Reshaping a minibinder against a Bradyrhizobium gamma-glutamylcyclotransferase

The surface this binder covers on gamma-glutamylcyclotransferase from Bradyrhizobium is made mostly of beta strands, along with part of a helix and some loops. It presents leucines, prolines and aromatic rings, interspersed with charged side chains and backbone groups available for hydrogen bonding. The binder is a 68-residue miniprotein with three helices, and it starts with the first helix lying across this surface.

Target sequence: MRWTRFDQGCDRGRANSVDWFFFENGNGYSFSMAERVTVFFYGLFMDPEGLEAKGLRPANVRQAYIERFALRLGDRATLLADPDGRVYGTTATLTHGELDRLFSGPSVAAYRPEPVLVQFANGTAELALCFNLPTISQAKTTNPSYAADLRAVARKMGLPESYVASIGKQGVRAMAPSRDAGSAS

Starting binder sequence: MSQILRVYLARFYYYAKLKPPEEYEELMEEQAEELLEYLKEQGIESPEEEEEMVENFKEYAEEIIKKL

Co-folded model of the target and the binder:
């Protein structure tokens, strides 16, 4: 019963007080605030010490990258679709409770969770959660102090030096690069 | 449970927290469709397994809704 639907006859949830998670044969999974999820970080949260300073306990921190994106540094870091781009970062596992705390602050409240396929140096890939802005903030707002901080974190985490050097060089591409430049979309 | 289902349930949870309760079922259905499209792009599951994962997503998402 690996990916079984809700099995009403096999569910023992009524006997459990507040936990009515579904049982899966042999390797059941249920959603709870203690479960962990893999998150891709591309901003200052790449540094596990920064997360630990907020009382979090990130685990399994690894260098990773995603294809078909470019990093944009406006008021806040975000990812834009870019068919030729690559963004380096880290993955870490956090509990849902930890992520809830991390993304509850007003400075990050606009970020939205999206699935991204992360790549690792050993040639493996896995789906991870990534928090990104849903709307490109205007324009050419620059943030030189954030770019400097991000370069320092990226270097600390051992990301490729050519990538580190590129941070802050504003590689914005249109959100709809799938059409020629003449499209009025 | 696959990593795919874990990520999509987490996505639903954090999106739903930003929505009023009357939008939860619409959000769930929309994200279930996106999960199905992703699974079809991967092409490693049979159509029956794809539907089962989407049904599991909806069942777990309903449990999440109860806790919101």

All structures and binding effects here are computed predictions, and none was measured in an experiment. Each mutant is built from the parent, meaning the best design so far, and compared with it. Mutations carry forward only when a mutant becomes the new parent.

L18, on the binder's first helix, rests against target R112. Does L18V improve predicted binding over the parent?

Result: No, predicted binding is on a par, and the parent stays. The shorter valine makes no lasting contact with the target, and the binder shifts. The leucine's contact with R112 seems to contribute little.

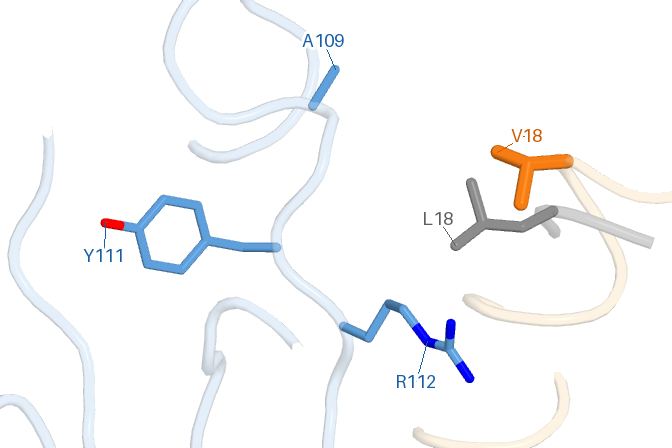
L18V beside target A109, Y111 and R112, with the old side chain in gray, the new one in orange and target residues in blue. Throughout, dashed lines are the polar contacts of just the one model drawn; a bond that most other predictions lack is treated as absent in the text.

E63, on the binder's third helix, lies against target W20. How would binding shift if the binder took on E63G?

Result: It is predicted to strengthen, and this mutant becomes the parent. Glycine has no stable target contact, and the binder settles into a different position. The contacts do not explain the gain, though removing the side chain may let the binder sit more comfortably.

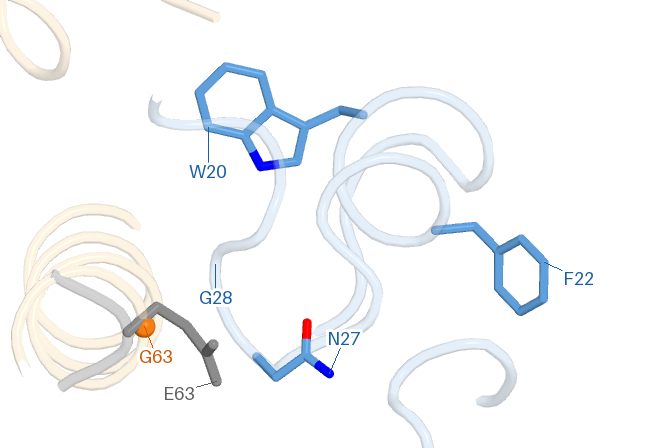
E63G with target W20, F22, N27 and G28.

Binder Y15, on the first helix, touches target R112 and P113 and hydrogen bonds to E114, while binder E52, on the third, has no regular partner on the target. How does Y15T+E52Q alter the way the binder recognises the target?

Result: Predicted recognition is about the same, so neither mutation is kept. T15 only grazes target P113, and Q52 stays out of contact. The binder moves, and its R11 loses a salt bridge to target E114. These polar interactions may be worth little because water competes for them.

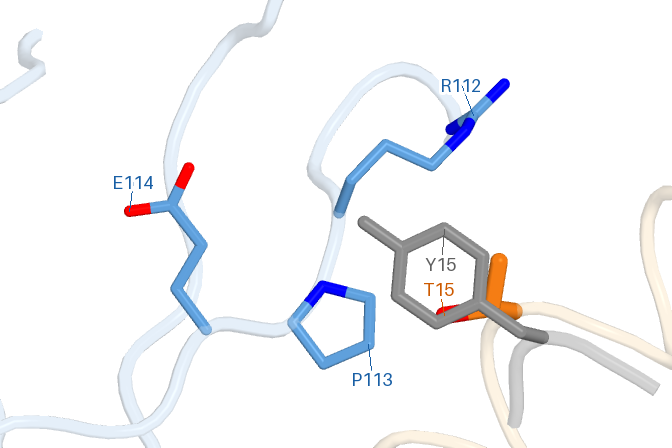
Y15T with target R112, P113 and E114.

Y14, on the binder's first helix, sits among target L99, D100, P113 and L129 and hydrogen bonds to the backbone of H96. Compared with the parent, is Y14F expected to bind better?

Result: Yes, modelled binding improves, and Y14F is carried forward. Without the hydroxyl the hydrogen bond is gone. The binder repositions so that F14 meets target P113 and F131, and binder A10 reaches target V37. A plain ring probably suits this largely nonpolar patch, where a hydroxyl must shed water and satisfy a particular geometry.

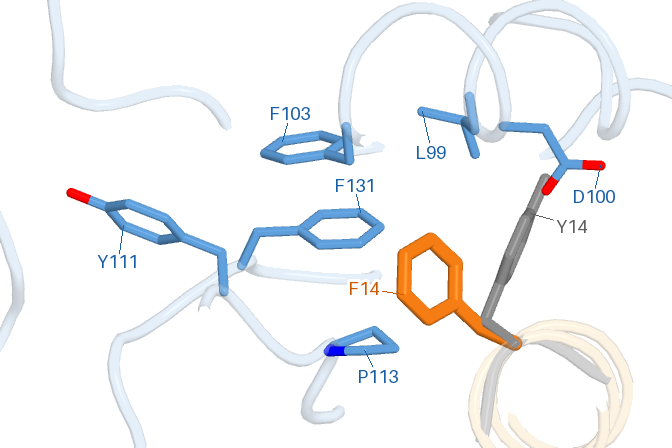
Y14F, with the old binder overlaid on the new pose, near target L99, D100, P113 and F131.

Binder I4, on the first helix, and Y38, on the second, both lean on target L127. What would happen to binding with I4Y+Y38M?

Result: It is predicted to stay about level, and the parent is retained. Both new side chains still touch L127, and binder Q3 joins them as the pose adjusts. This leucine appears to accept different nonpolar partners.

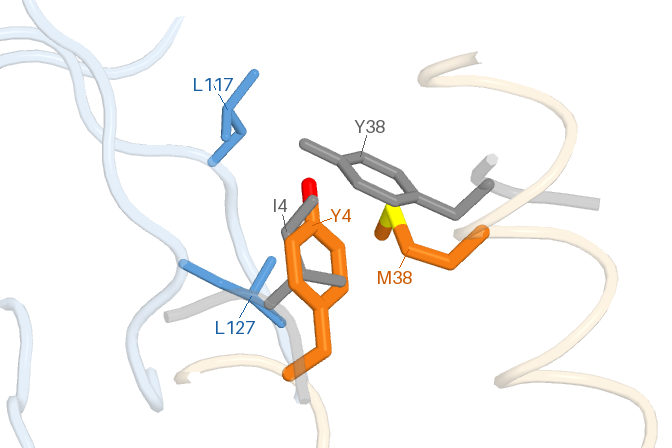
I4Y+Y38M with target L117 and L127.

Y60, on the binder's third helix, contacts target Y29. How does Y60F affect recognition of the target?

Result: Recognition is essentially unchanged in the model, so Y60 stays. In a shifted pose, F60 touches target F23, N25, Y29, S30 and F31. Binder L9 gains contact with F31 while binder Y13 loses it. A wider set of contacts need not add up to a better interface.

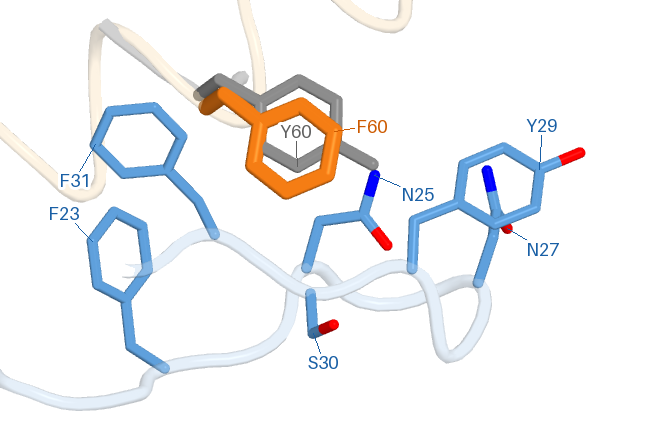
Y60F with target F23, N25, Y29, S30 and F31.

The parent therefore still has Y60 against target Y29. Does the Y60R version have better predicted binding?

Result: No, the prediction is on a par, and the mutation is dropped. Arginine also lies against Y29. Its long chain and flat charged tip can both pack on aromatic rings, which may let it stand in for tyrosine.

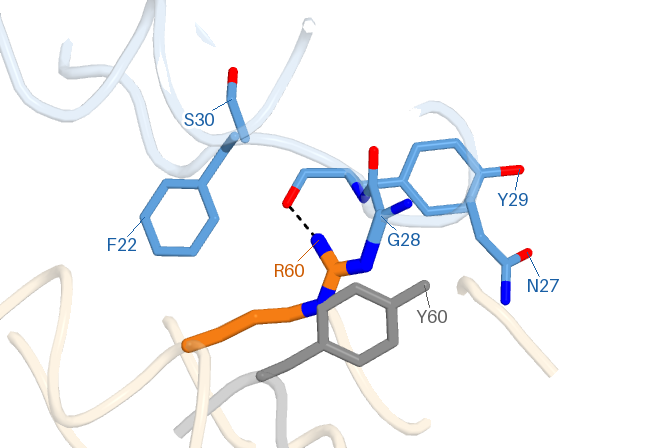
Y60R with target F22, N27, Y29 and S30.

On the binder's first helix, I4 touches target L127. Binder R11 lies over target P113 and P115, hydrogen bonds to the P113 backbone and forms a salt bridge with E114. How would binding respond to I4V+R11Y?

Result: It is expected to strengthen, and both mutations enter the parent. V4 only brushes L127, while Y11 packs along P113, E114 and P115. As the binder shifts, its L9 gains target F31 and its F14 gains target H96 and L129. Aromatic rings stack well on prolines, which could outweigh the lost polar bonds, but neither mutation is tested alone, so the credit belongs to the pair.

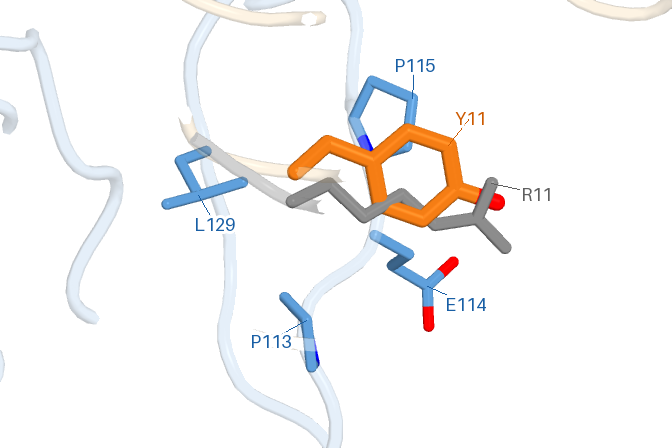
R11Y with target P113, E114, P115 and L129.

V7, on the binder's first helix, nestles against target P115, L127 and A128. How does V7R change the way the binder recognises the target?

Result: Predicted recognition worsens greatly, and V7 stays. The model cannot place this mutant on the target with confidence, so there are no reliable new contacts to describe. A long, charged side chain probably fits poorly in this compact nonpolar site.

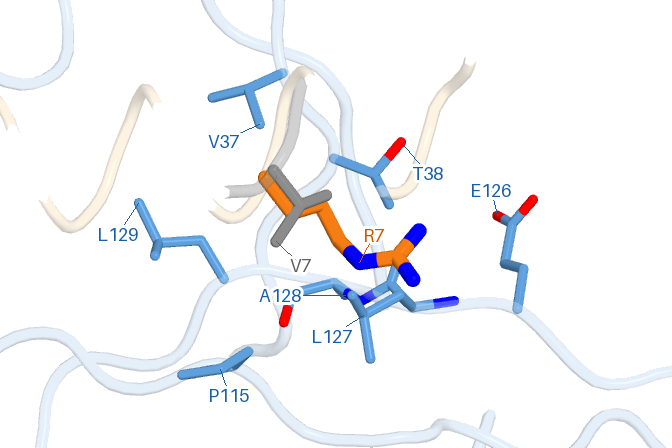
V7R, overlaid on the parent's pose, with target V37, P115, L127, A128 and L129.

K67, near the end of the binder's third helix, rests on target F21. Is K67Q predicted to bind better than the parent?

Result: No, predicted binding declines, and lysine is kept. Glutamine leaves F21, hydrogen bonds to target S30 and the backbone of F31, and packs against F31. The new bonds may not repay the cost of stripping water from polar groups and giving up the lysine's contact.

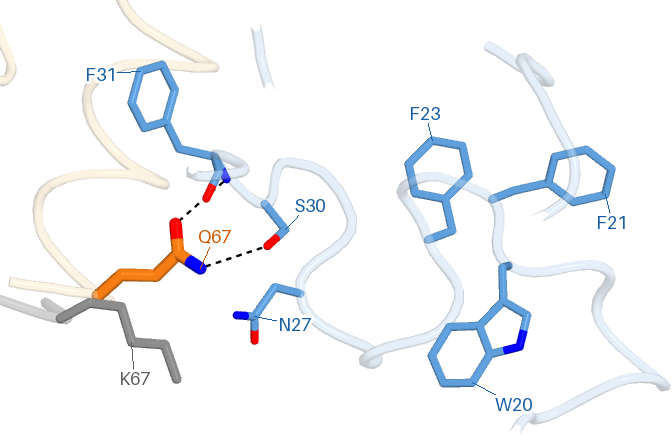
K67Q with target W20, F21, S30 and F31.

Binder F14 is now surrounded by target H96, L99, D100, P113, L129 and F131, whereas binder E59, on the third helix, makes no consistent target contact. How would binding shift with F14V+E59R?

Result: It is predicted to weaken sharply, and the parent stands. The binder moves, V14 keeps only P113 and F131, and R59 finds no steady partner. A likely cause is that valine leaves much of the ring's space empty, although the charge reversal at position 59 could contribute.

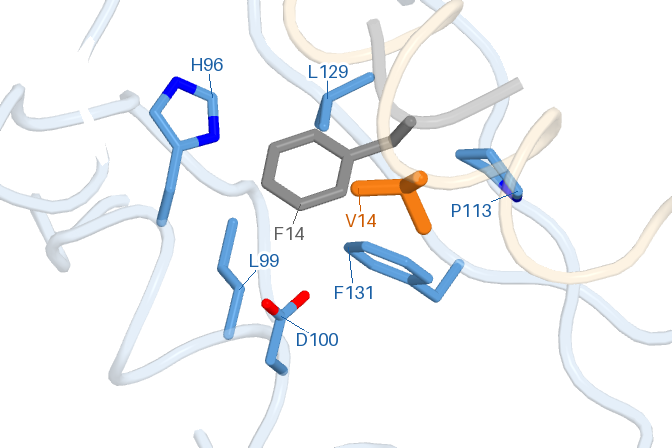
F14V with target H96, L99, D100, P113, L129 and F131.

Back on the first helix, binder V7 contacts target P115, L127 and A128. What does V7L do to recognition?

Result: Modelled recognition worsens, so valine remains. Leucine keeps those contacts and adds target L129, which binder Y11 now touches too. However, the binder shifts and its Q3 loses a hydrogen bond to the backbone of target L127. The extra bulk may push the helix off its preferred seat.

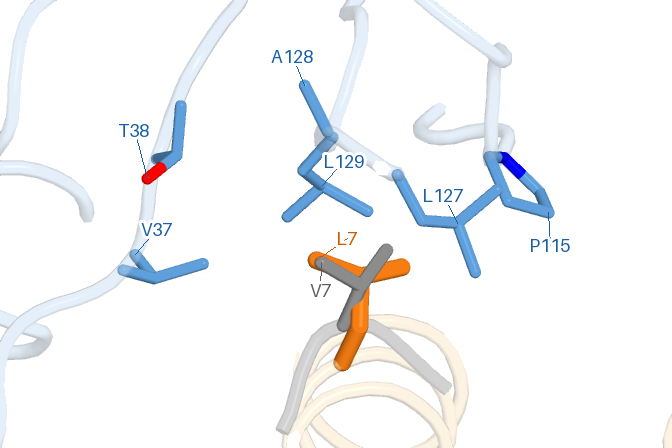
V7L with target P115, L127, A128 and L129.

A10, on the binder's first helix, touches target V37, and L68, at the binder's tail, has no stable target contact. Does A10V+L68V improve predicted binding?

Result: No, predicted binding falls steeply, and both are discarded. V10 reaches target V37, H96 and L129, while V68 remains unengaged. In the altered pose, binder Q3, V4 and R6 gain packing, but binder L9 loses target F31 and binder Y13 loses target F31 and M33. The larger residue at position 10 may act as a wedge, though its effect cannot be separated from that of L68V.

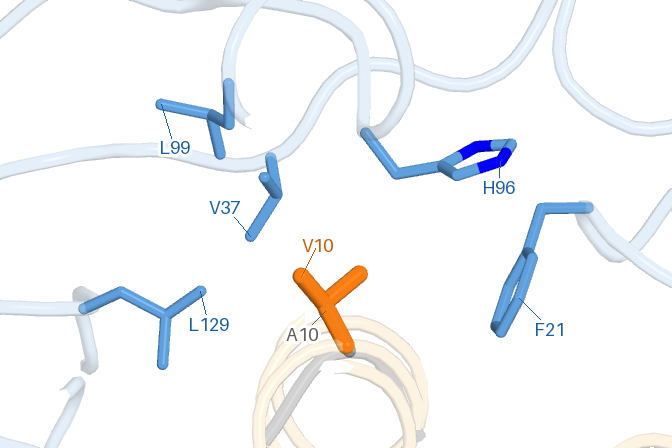
A10V, with the old binder overlaid on the new pose, near target V37, H96, L99 and L129.

G63, on the binder's third helix, has no persistent contact with the target. How would binding change if the binder took on G63A?

Result: It is expected to weaken, and glycine stays. Alanine makes no lasting contact either, but binder Y13 loses its packing on target D100, and binder F14 loses target L129. Since glycine outperforms both glutamate and alanine, its small size or backbone freedom may help indirectly.

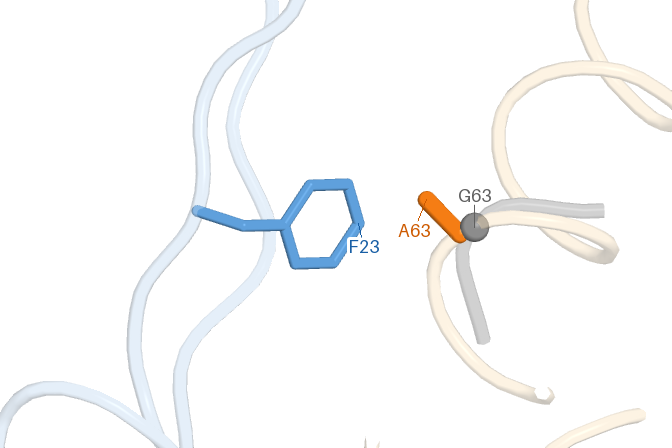
G63A with target F23.

In the current parent, Y60 touches target Y29 and S30. How does Y60W alter recognition of the target?

Result: Recognition worsens in the prediction, and the parent is unchanged. Tryptophan keeps those neighbours and adds target F31, which binder L9 no longer touches. The larger ring may crowd this area. The lost L9 contact alone is an uncertain explanation.

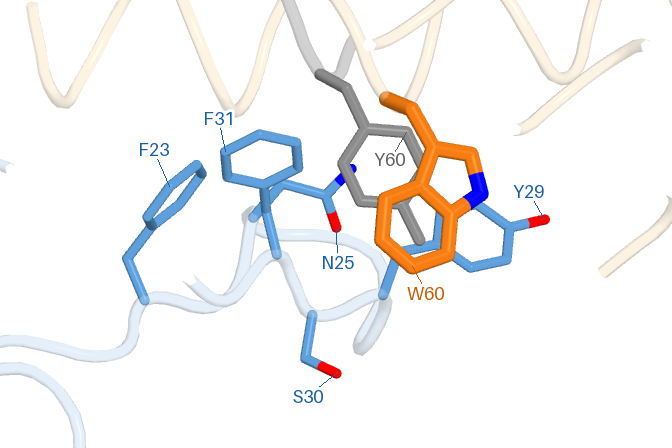
Y60W with target F23, N25, Y29, S30 and F31.

Binder V7 sits on target P115, L127 and A128, and binder I64, on the third helix, packs against target F31. Compared with the parent, is V7I+I64G expected to bind better?

Result: No, computed binding is far worse, and neither is kept. I7 has the same partners as valine, but G64 leaves F31 and only skims target W20. The binder shifts, its V4 gains packing on target L127, and its Y13 loses packing on target D100. Lost nonpolar contact, a glycine-loosened helix or added bulk at position 7 could each play a part.

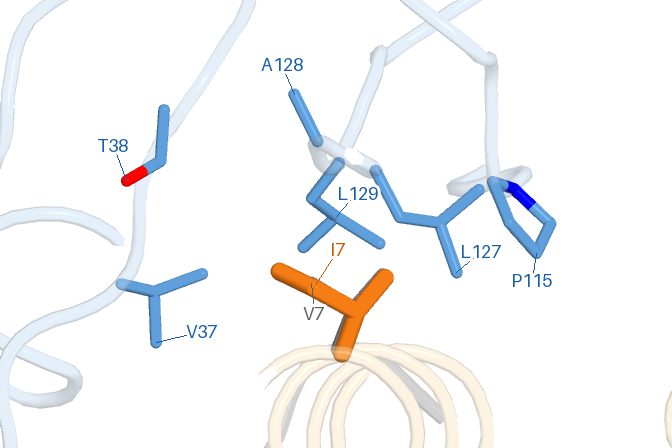
V7I with target V37, P115, L127 and A128.

Y13, on the binder's first helix, touches target F31, M33 and D100 and hydrogen bonds to D100. Binder K67 rests on target F21. How would binding shift with Y13R+K67Y?

Result: It is predicted to hold about steady, so the parent stays. R13 keeps F31 and M33, packs against and hydrogen bonds to target H96, and forms a salt bridge with D100. Y67 moves onto F31. The pose changes, with binder M1 and V4 gaining packing, binder L9 losing it, and binder F14 trading target H96 and L99 for F103. Both mutations may be tolerated, or their effects may cancel.

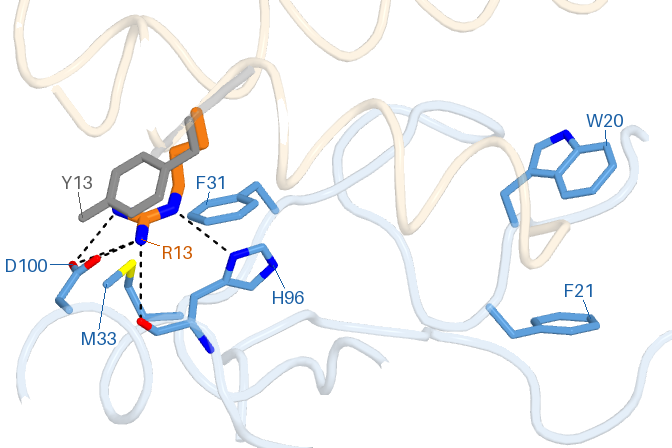
Y13R with target F31, M33, H96 and D100.

The best design overall carries I4V+R11Y+Y14F+E63G. It is predicted to be far better than the starting binder, and its interface is modelled with confidence.

Final binder sequence: MSQVLRVYLAYFYFYAKLKPPEEYEELMEEQAEELLEYLKEQGIESPEEEEEMVENFKEYAEGIIKKL

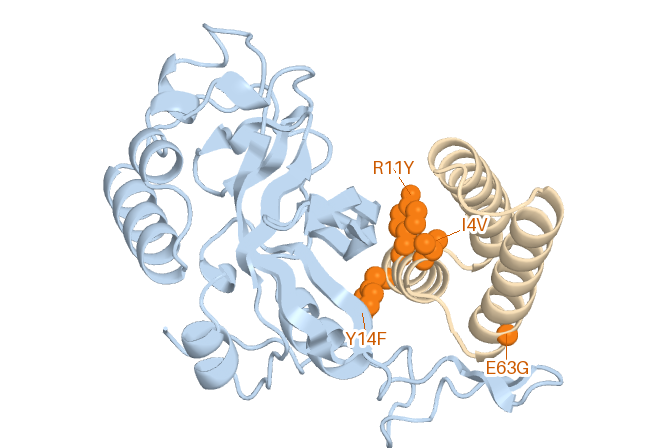
The final complex, with the target in pale blue, the binder in pale orange and the side chains that differ from the start as orange spheres.

The predictions favor a binder whose first helix carries the interface with closely fitted, mostly nonpolar side chains. That means valine at position 7 against target P115, L127 and A128, and phenylalanine at 14 in the patch around target L99, L129 and F131. On the evidence of paired mutations, they also favor a small alanine at 10 facing target V37, and tyrosine at 11 over the target's prolines together with valine at 4. Polar contacts flank this core in the model: binder Q3 hydrogen bonds to target T38 and the L127 backbone, while binder Y13 and K17 engage target D100.

On the binder's third helix, the predictions favor glycine at 63, lysine over glutamine at 67, and probably a nonpolar side chain at 64 against target F31. Binder positions 15, 18 and 38 look more forgiving, and 60 accepts tyrosine, phenylalanine or arginine. The changes to avoid are extra bulk or charge at 7, tryptophan at 60 and, less certainly, a larger residue at 10 or a small one at 14. On this surface, a side chain that fits tends to fare better than one that simply touches more of the target.